The site on FliJ, a flagellar protein from Paenibacillus, poses a problem of mixed chemistry: helices bearing largely nonpolar side chains flank a proline-rich loop with polar backbone groups. A binder has to cover the greasy surface while making up for any hydrogen bonds to water that it displaces. All structures and binding outcomes here come from computation, not from measurement.

The target sequence, which may be one domain of the protein: MAKKEDQRIVGQIEQEEKKLQEIEERIDLYSAKARELRQMAYTLLAGEPHPDNPVKIADLQRQAHYYDSLAEQATHTERHNQLYSLNILKENAVRLRHTIIHNKAILMRNYQEVEDAKLRAAKMIEDAEQKVVDAQYLIEEQEKELLGLEGVE

The starting design, an 83-residue minibinder: MRARLKRLVNNAQAQVAYYKEANPDVDAQSLKDFIQVIKDFASEIKQQYEAAAGKEGDEETEKVYKETMAKIRELIKELEALL

In silico complex, binder last:
């Protein structure tokens, strides 16, 4: 029961971490595309001059800005929300594990209490048995003495 | 590095000249985008120079770098005057 629940929580965390990784990979792709577009604009600016290049340069910069905007949006919404959800899940797992450890300690104390009770009961039984043995011996000695007195007589 | 900086500036100057000649009715946003590329170009040159300066700092290269940056700043001023 507790082991199966722990495995389920770990699976949930792994699933949510995978989602976070996918979000981060997409953000990295947007940023990489923006850098690529700016490098192309830079290459045109620094390269062989051509009358068509200024418009191309401006267009590449506009596209790069768009992809930076997508990365920024995903960072502040999707990534932020996923991190928040993941943090809550991890905190809940920590609390559950702490509760399980606490309950296991109580269980161990209860087992020890059972063992101690068994030892005390065994001792009580032993003592009672010894009293029976002692009493039997005393009665036997007294009956022998009585028989001796009745036989004299 | 010096020859490369001089070539880069010469090419950029030519691109600015083409922009000014070919785009008499310039869309303000297109001009702003073009100006931003030139600003980023200057920033890229600065970063490359600073990374190299720790390994190869001499007065000739620094002089050419400063001249390059001054020329790029002038290109930016020319374009901003069109806004």
């Amino acid at each position: 029961m507790a082991k199966k629940e722990d495995q389920r929580i770990v699976g949930q965390i792994e699933q949510e971490e995978k989602k976070l990784q996918e979000i981060e990979e997409r953000i990295d792709l947007y940023s990489a595309k923006a850098r690529e577009l700016r490098q192309m604009a830079y290459t045109l600016l620094a390269g062989e001059p051509h009358p068509d290049n200024p418009v191309k340069i401006a267009d590449l910069q506009r596209q790069a800005h768009y992809y930076d905007s997508l990365a920024e949006q995903a960072t502040h919404t999707e990534r932020h929300n996923q991190l928040y959800s993941l943090n809550i899940l991890k905190e809940n797992a920590v609390r559950l594990r702490h509760t399980i450890i606490h309950n296991k300690a109580i269980l161990m104390r209860n087992y020890q209490e059972v063992e101690d009770a068994k030892l005390r009961a065994a001792k009580m039984i032993e003592d009672a048995e010894q009293k029976v043995v002692d009493a039997q011996y005393l009665i036997e000695e007294q009956e022998k003495e009585l028989l001796g007195l009745e036989g004299v007589e | 590095m010096r020859a490369r900086l001089k070539r880069l500036v010469n090419n950029a100057q030519a691109q600015v000249a083409y922009y000014k000649e070919a785009n008499p009715d310039v869309d303000a946003q297109s001009l702003k985008d073009f100006i931003q590329v030139i600003k980023d170009f200057a920033s890229e040159i600065k970063q490359q120079y600073e990374a190299a300066a720790g390994k190869e700092g001499d007065e000739e290269t620094e002089k050419v770098y400063k001249e390059t940056m001054a020329k790029i700043r002038e290109l930016i001023k020319e374009l901003e005057a069109l806004l």

The binder's first helix lies along the target's loop, G47 to P51, where binder N11 and Q15 hydrogen-bond to backbone in and just before the loop. Its second helix sets F34, V37, I38 and F41 against a target patch that includes Y42, L45, P54 and I57. Each candidate is made from the running best, initially the starting design.

The first candidate combines N23M with F34G and ranks lower than the start. Binder F34 rests against target P54 and I57, whereas N23 only grazes target V55. The candidate has no reliable pose, but glycine removes the ring and tends to loosen a helix, making F34G the likelier cause.

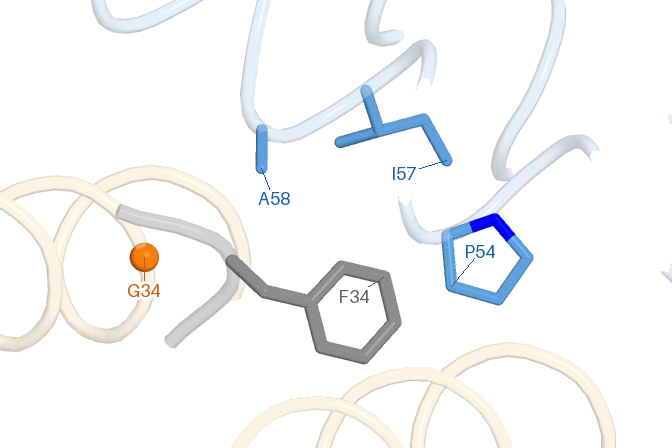
F34G near target P54, I57 and A58, with the old side chain in gray, the new residue in orange and target residues in blue. The close-ups each come from a single predicted structure, whose polar contacts are dashed; the text goes by what most predictions agree on, which may be fewer bonds.

With N11Q and F41L, the design ranks lower. In the running best, N11 hydrogen-bonds to the backbone of target A46 and G47, and F41 covers target Y42 and L45. A longer amide could overshoot those backbone groups and leucine offers less surface, though the new pose is too uncertain to confirm either idea.

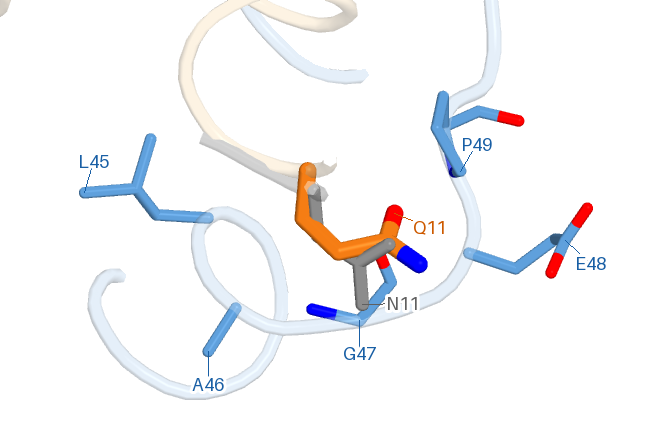
N11Q beside the target stretch from L45 to P49.

Pairing Y18V with S30F gives a lower rank. The ring of binder Y18 lies across target P49, H50 and P51, while S30 skims target A58 and R62. Aromatic rings sit well against proline, and valine may be too short to substitute. With no dependable pose, the bulk added by S30F remains a suspect too.

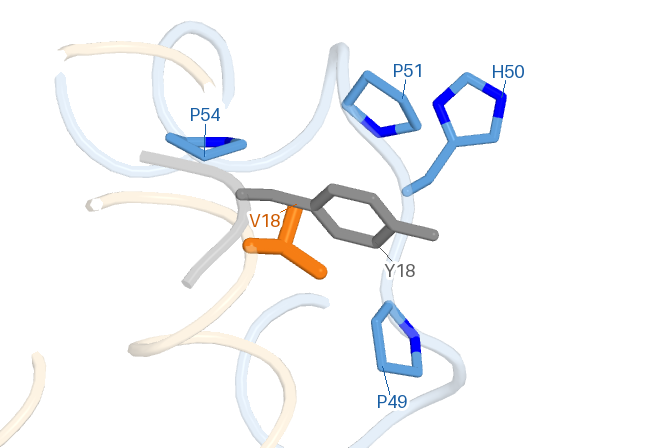
Y18V with target P49, H50, P51 and P54.

The candidate carrying Q15L and Q48N ranks far lower. Binder Q15 hydrogen-bonds to the backbone of target L44 and touches L45 and P49; binder Q48 hardly reaches target Y42. The new contacts cannot be placed with confidence, but a leucine side chain cannot make that hydrogen bond, which plausibly contributes to the drop.

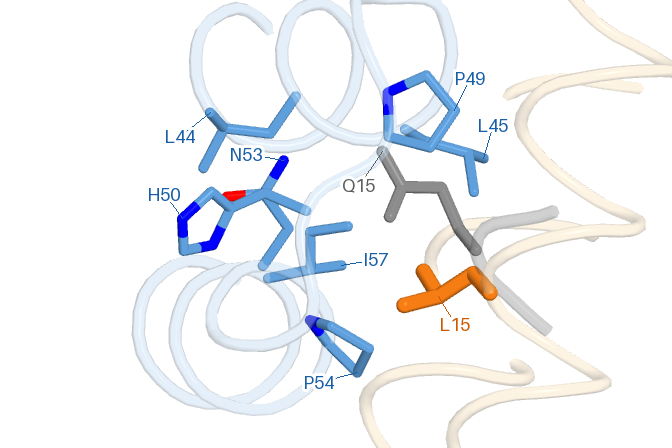
Q15L laid onto the earlier design's pose, among target L44, L45, P49 and N53.

Q15N and D33W together rank higher, and this candidate becomes the running best. Binder N15 keeps the bond to target L44 and adds hydrogen bonds to the backbone of L45 and H50 and to N53, so the shorter amide seems better placed. Binder W33 gives up the aspartate's salt bridge with target R62 and instead lies over A58, Q61, R62 and H65. Either swap, or both, could account for the gain.

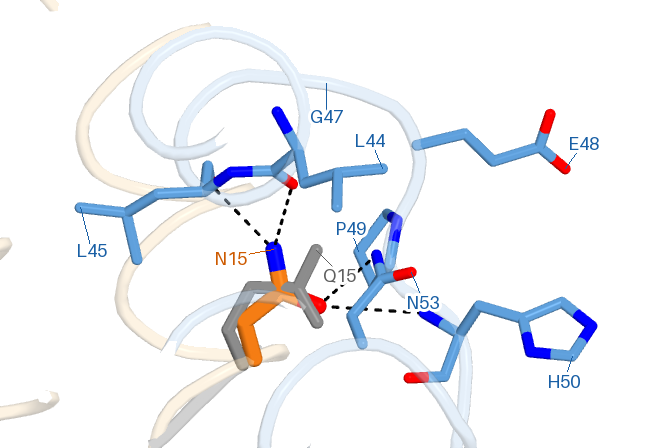
Q15N with target L44, L45, H50, N53 and the neighbouring loop residues.

Introducing F34Y and I38Y sends the rank far lower. Binder F34 meets target P54 and I57, and binder I38 meets target L45, all nonpolar partners. No trustworthy pose emerges, but the swaps may bury hydroxyl groups without partners, and a ring at binder position 38 may crowd the interface.

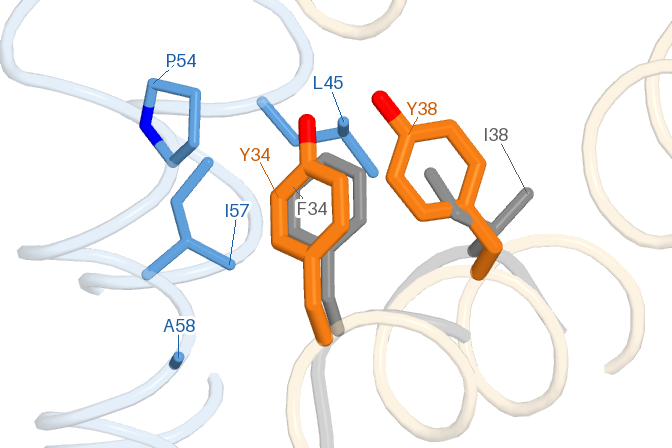
F34Y and I38Y facing target L45, P54, I57 and A58.

A candidate with N15R and Y18R ranks far lower than the running best. It gives up both the N15 amide, bonded around the target's loop, and the Y18 ring that covers the target's prolines. Long, charged arginines are probably poor substitutes for either, although where they would sit is unresolved.

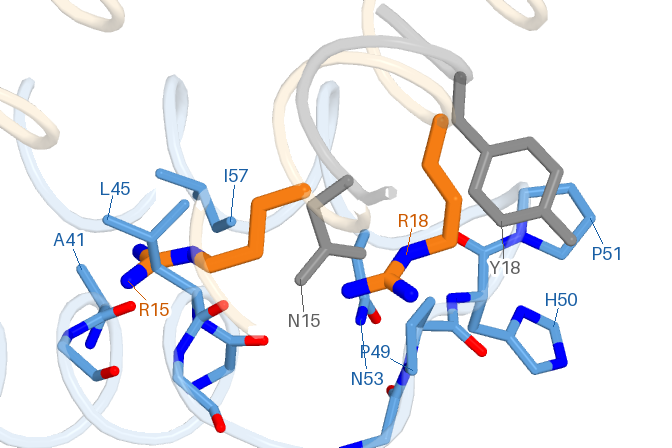
N15R and Y18R laid onto the earlier design's pose, with target residues including L44, L45, P49, H50, P51 and N53.

For N11R with F34M, the result is a far lower rank. Before the swaps, binder N11 bonds to the backbone of target A46 and G47, and F34 presses on target P54 and I57. Arginine may not reproduce the short amide's geometry, and methionine lacks the ring's flat face. The candidate's pose is too doubtful to separate these effects.

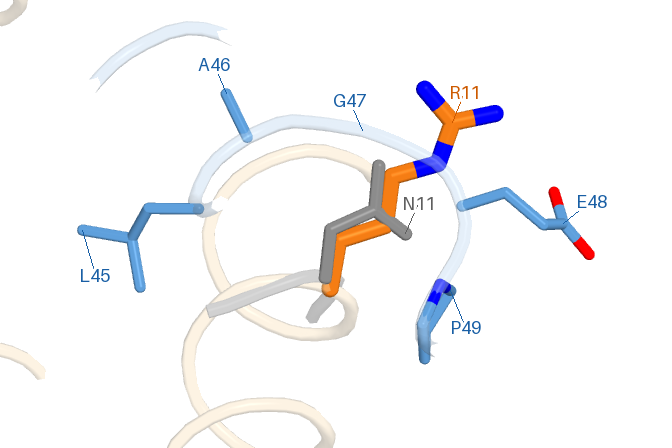
N11R next to target L45, A46, G47, E48 and P49.

The swaps A12I and V26M rank higher, and both are carried forward. Binder I12 meets target L45 as alanine does, but with more hydrocarbon. In a binder loop, V26 has no lasting contact, whereas M26 reaches target P54 and V55. Binder V37 and D40 also pick up target Y42. Wider nonpolar coverage is the likely benefit, though neither swap is tested alone.

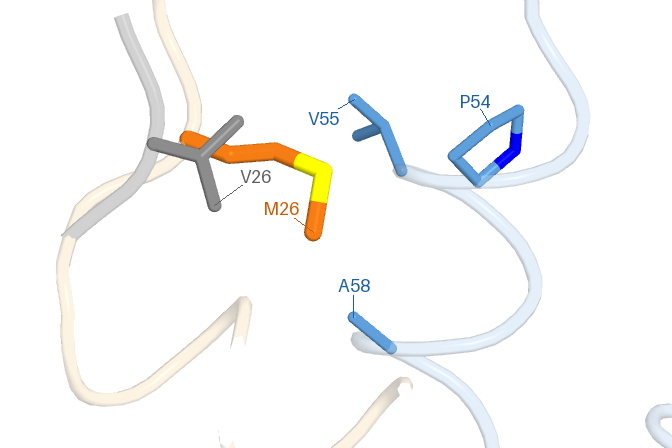
V26M near target P54, V55 and A58.

Combining I12T and F34W ranks lower. Binder T12 keeps only a faint contact with target L45, and binder L8 loses target A46. W34 reaches the same target residues as phenylalanine, P54 and I57, so its larger ring finds no new partner. Thinner packing along the binder's first helix may explain the decline.

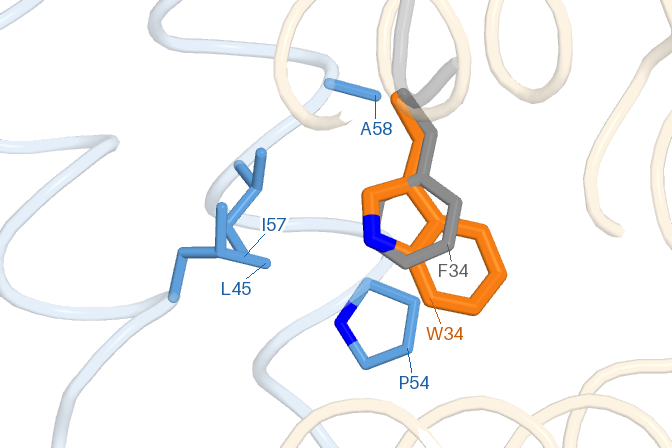
F34W with target L45, P54, I57 and A58.

N15F, together with the reversion M26V, ranks far lower. Binder F15 touches target L45, N53, P54 and I57 but makes none of the asparagine's hydrogen bonds, and V26 lets go of target P54 and V55. Binder N11 also trades its backbone bond with target A46 for one with L45. The ring's packing apparently cannot repay these combined losses.

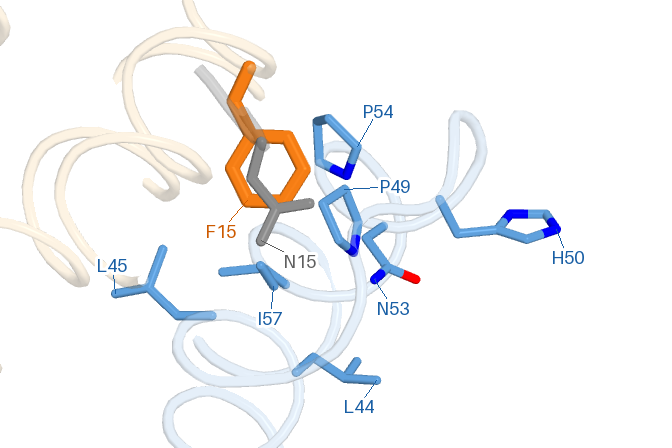
N15F among target L44, L45, H50, N53, P54 and I57.

The candidate with N15L and W33H ranks lower. It adopts a different pose, with binder L15 against target P54 and I57 and the asparagine's hydrogen bonds gone. H33 retains only target H65 from the stretch that tryptophan covers. Losing a polar anchor and a broad contact at once may be what lets the binder move.

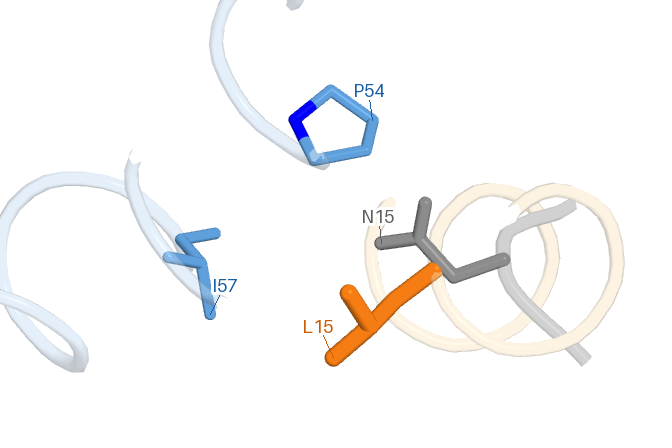
N15L by target P54 and I57, with the old binder laid onto the new pose.

V37F plus F41L leaves the rank about the same, so the running best stands. Binder F37 keeps the valine's partners and adds target L45, while binder L41 holds target Y42 but loses L45 and A46. Contacts from binder L8 and N11 also rearrange. Bulk gained at one position may offset bulk lost a helical turn away.

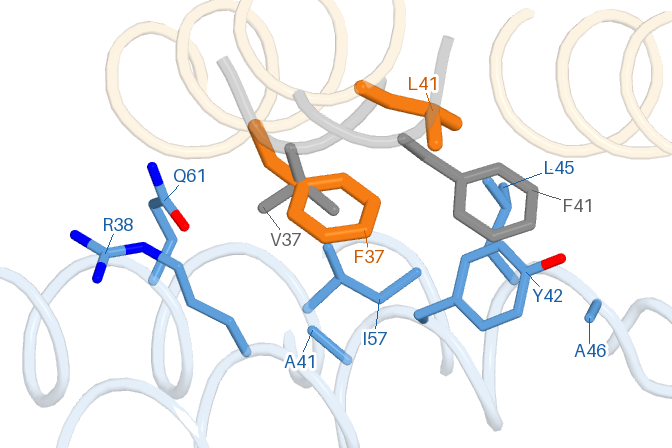
V37F and F41L opposite target A41, Y42, L45, A46, I57 and Q61.

With N23W and F41V, the rank falls far lower. Binder N23 only brushes target P54 and V55, and W23 finds no stable contact. Binder V41 still meets target Y42 and L45 but not A46. Despite some new contacts along the second helix, binder E44 loses target Y42, and N15 loses its bonds to target H50 and N53. The smaller valine may let the binder settle differently, though W23 could share the blame.

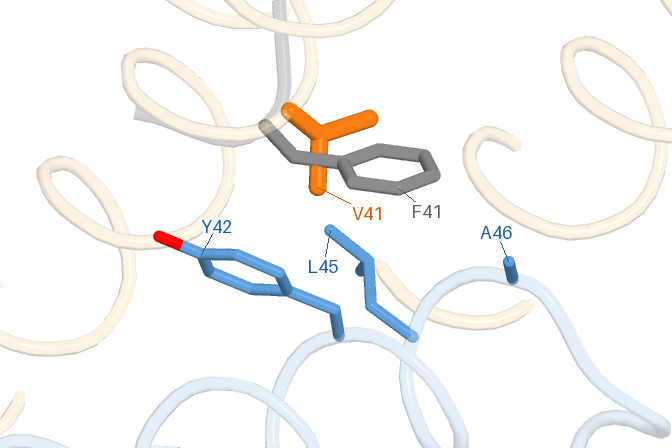
F41V with target Y42, L45 and A46.

A candidate bearing I12F and V37A ranks roughly level with the running best and is not kept. Binder F12 stays on target L45, while A37 loses target A41, Y42 and I57, retaining only Q61. Binder D40 gains a salt bridge with target R38 and a hydrogen bond to target Q61, which binder Q36 now touches. These gains, or the larger F12, may compensate.

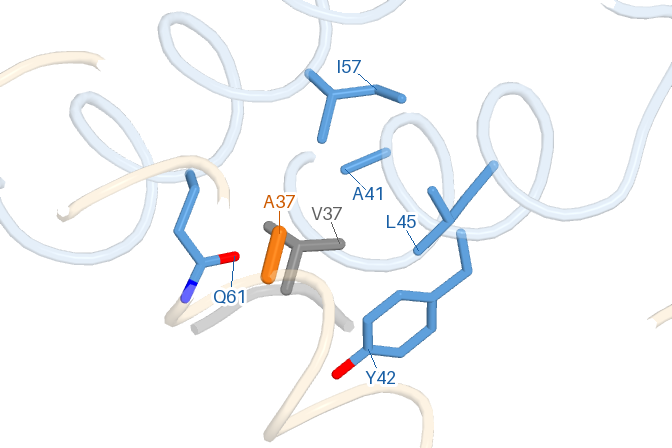
V37A facing target A41, Y42, L45, I57 and Q61.

I12L and D40M make little difference to the rank, and neither is carried forward. Binder L12 meets target L45 as isoleucine does, and M40 adds target R38 to the existing contact with Y42. Elsewhere, binder F34 gains target L45 and binder Q36 bonds to target Q61, but binder L8 loses target A46. The changes appear to balance out.

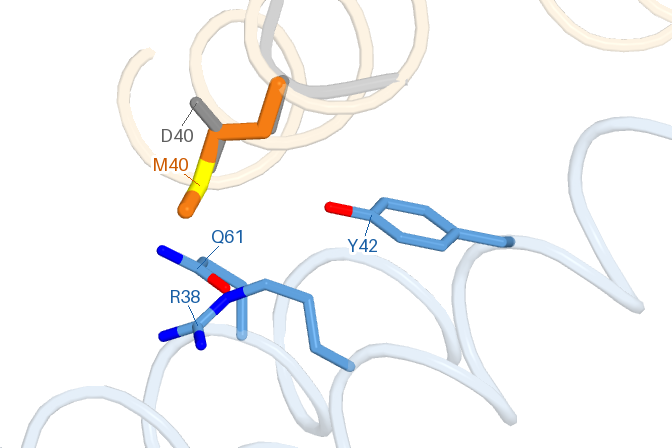
D40M beside target R38, Y42 and Q61.

Making N15M and I38L yields a far lower rank. The pose shifts: binder M15 leans on target P54 and I57 without the asparagine's hydrogen bonds, and L38 loses the isoleucine's hold on target L45. Binder N11 leaves target A46 and G47 for the L45 backbone, while binder R7 bonds to the A46 backbone. These substitutes seem not to make up for what is lost.

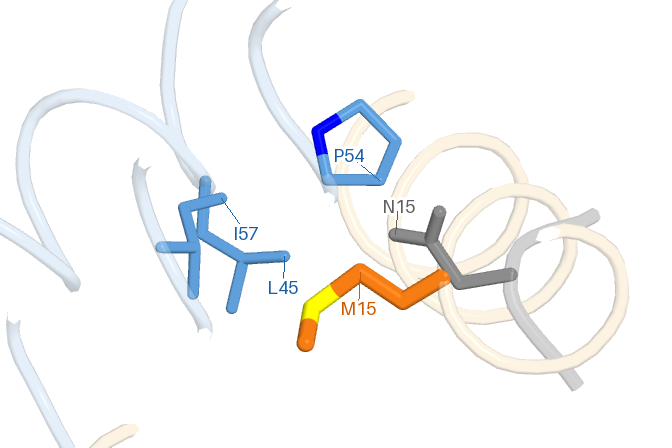
N15M near target L45, P54 and I57, with the old binder laid onto the new pose.

The pair Y19M and I38V ranks higher and becomes the running best. Binder M19 touches target P54 just as tyrosine does, and V38 keeps the isoleucine's contact with target L45, while binder N11 loses its backbone bond to target G47. The contacts do not explain the improvement.

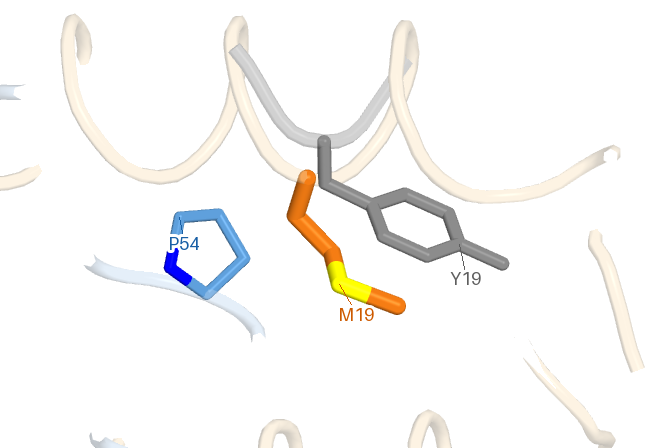
Y19M beside target P54.

That candidate is the best overall. It carries A12I, Q15N, Y19M, V26M, D33W and I38V, ranks far higher than the start, and has a confidently predicted interface.

Its sequence: MRARLKRLVNNIQANVAYMKEANPDMDAQSLKWFIQVVKDFASEIKQQYEAAAGKEGDEETEKVYKETMAKIRELIKELEALL

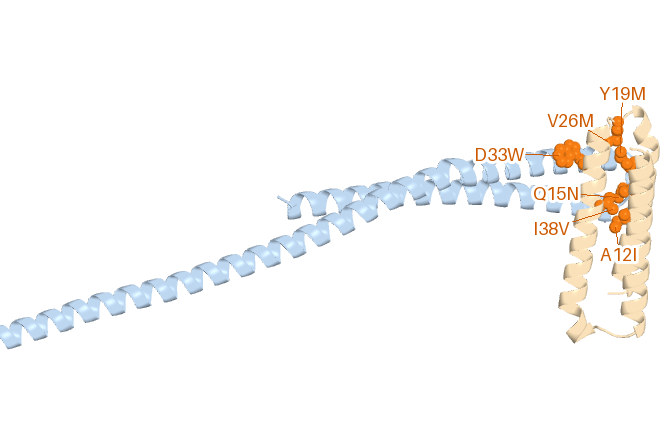
The whole final complex, with the target in pale blue, the binder in pale orange and side chains that differ from the start as orange spheres.

The predictions favor a binder that offers short amides to the backbone around the target's loop and nonpolar side chains to the surface beside it. Binder N15 bonds to target L44, L45, H50 and N53, and every candidate with a hydrophobic residue or arginine at that position ranks lower or far lower, though always alongside another swap. Binder N11 supports it at target A46, and the Y18 ring covers the loop's prolines.

On the nonpolar surface, the favored design puts I12 and V38 against target L45, M19 and M26 against target P54, F34 across target L45, P54 and I57, and F41 over target Y42, L45 and A46. A broad W33 extends the cover to target H65. Binder positions 12, 37 and 40 look more permissive: in paired swaps, the rank holds with leucine or phenylalanine at 12, alanine or phenylalanine at 37, and methionine at 40.

With the caution that all swaps come in pairs, the predictions argue against replacing binder N11, N15, Y18 or F34, against threonine at 12, and against tyrosine or leucine at 38. Shrinking binder F41 is also disfavored, tolerated only where leucine there comes with phenylalanine at 37.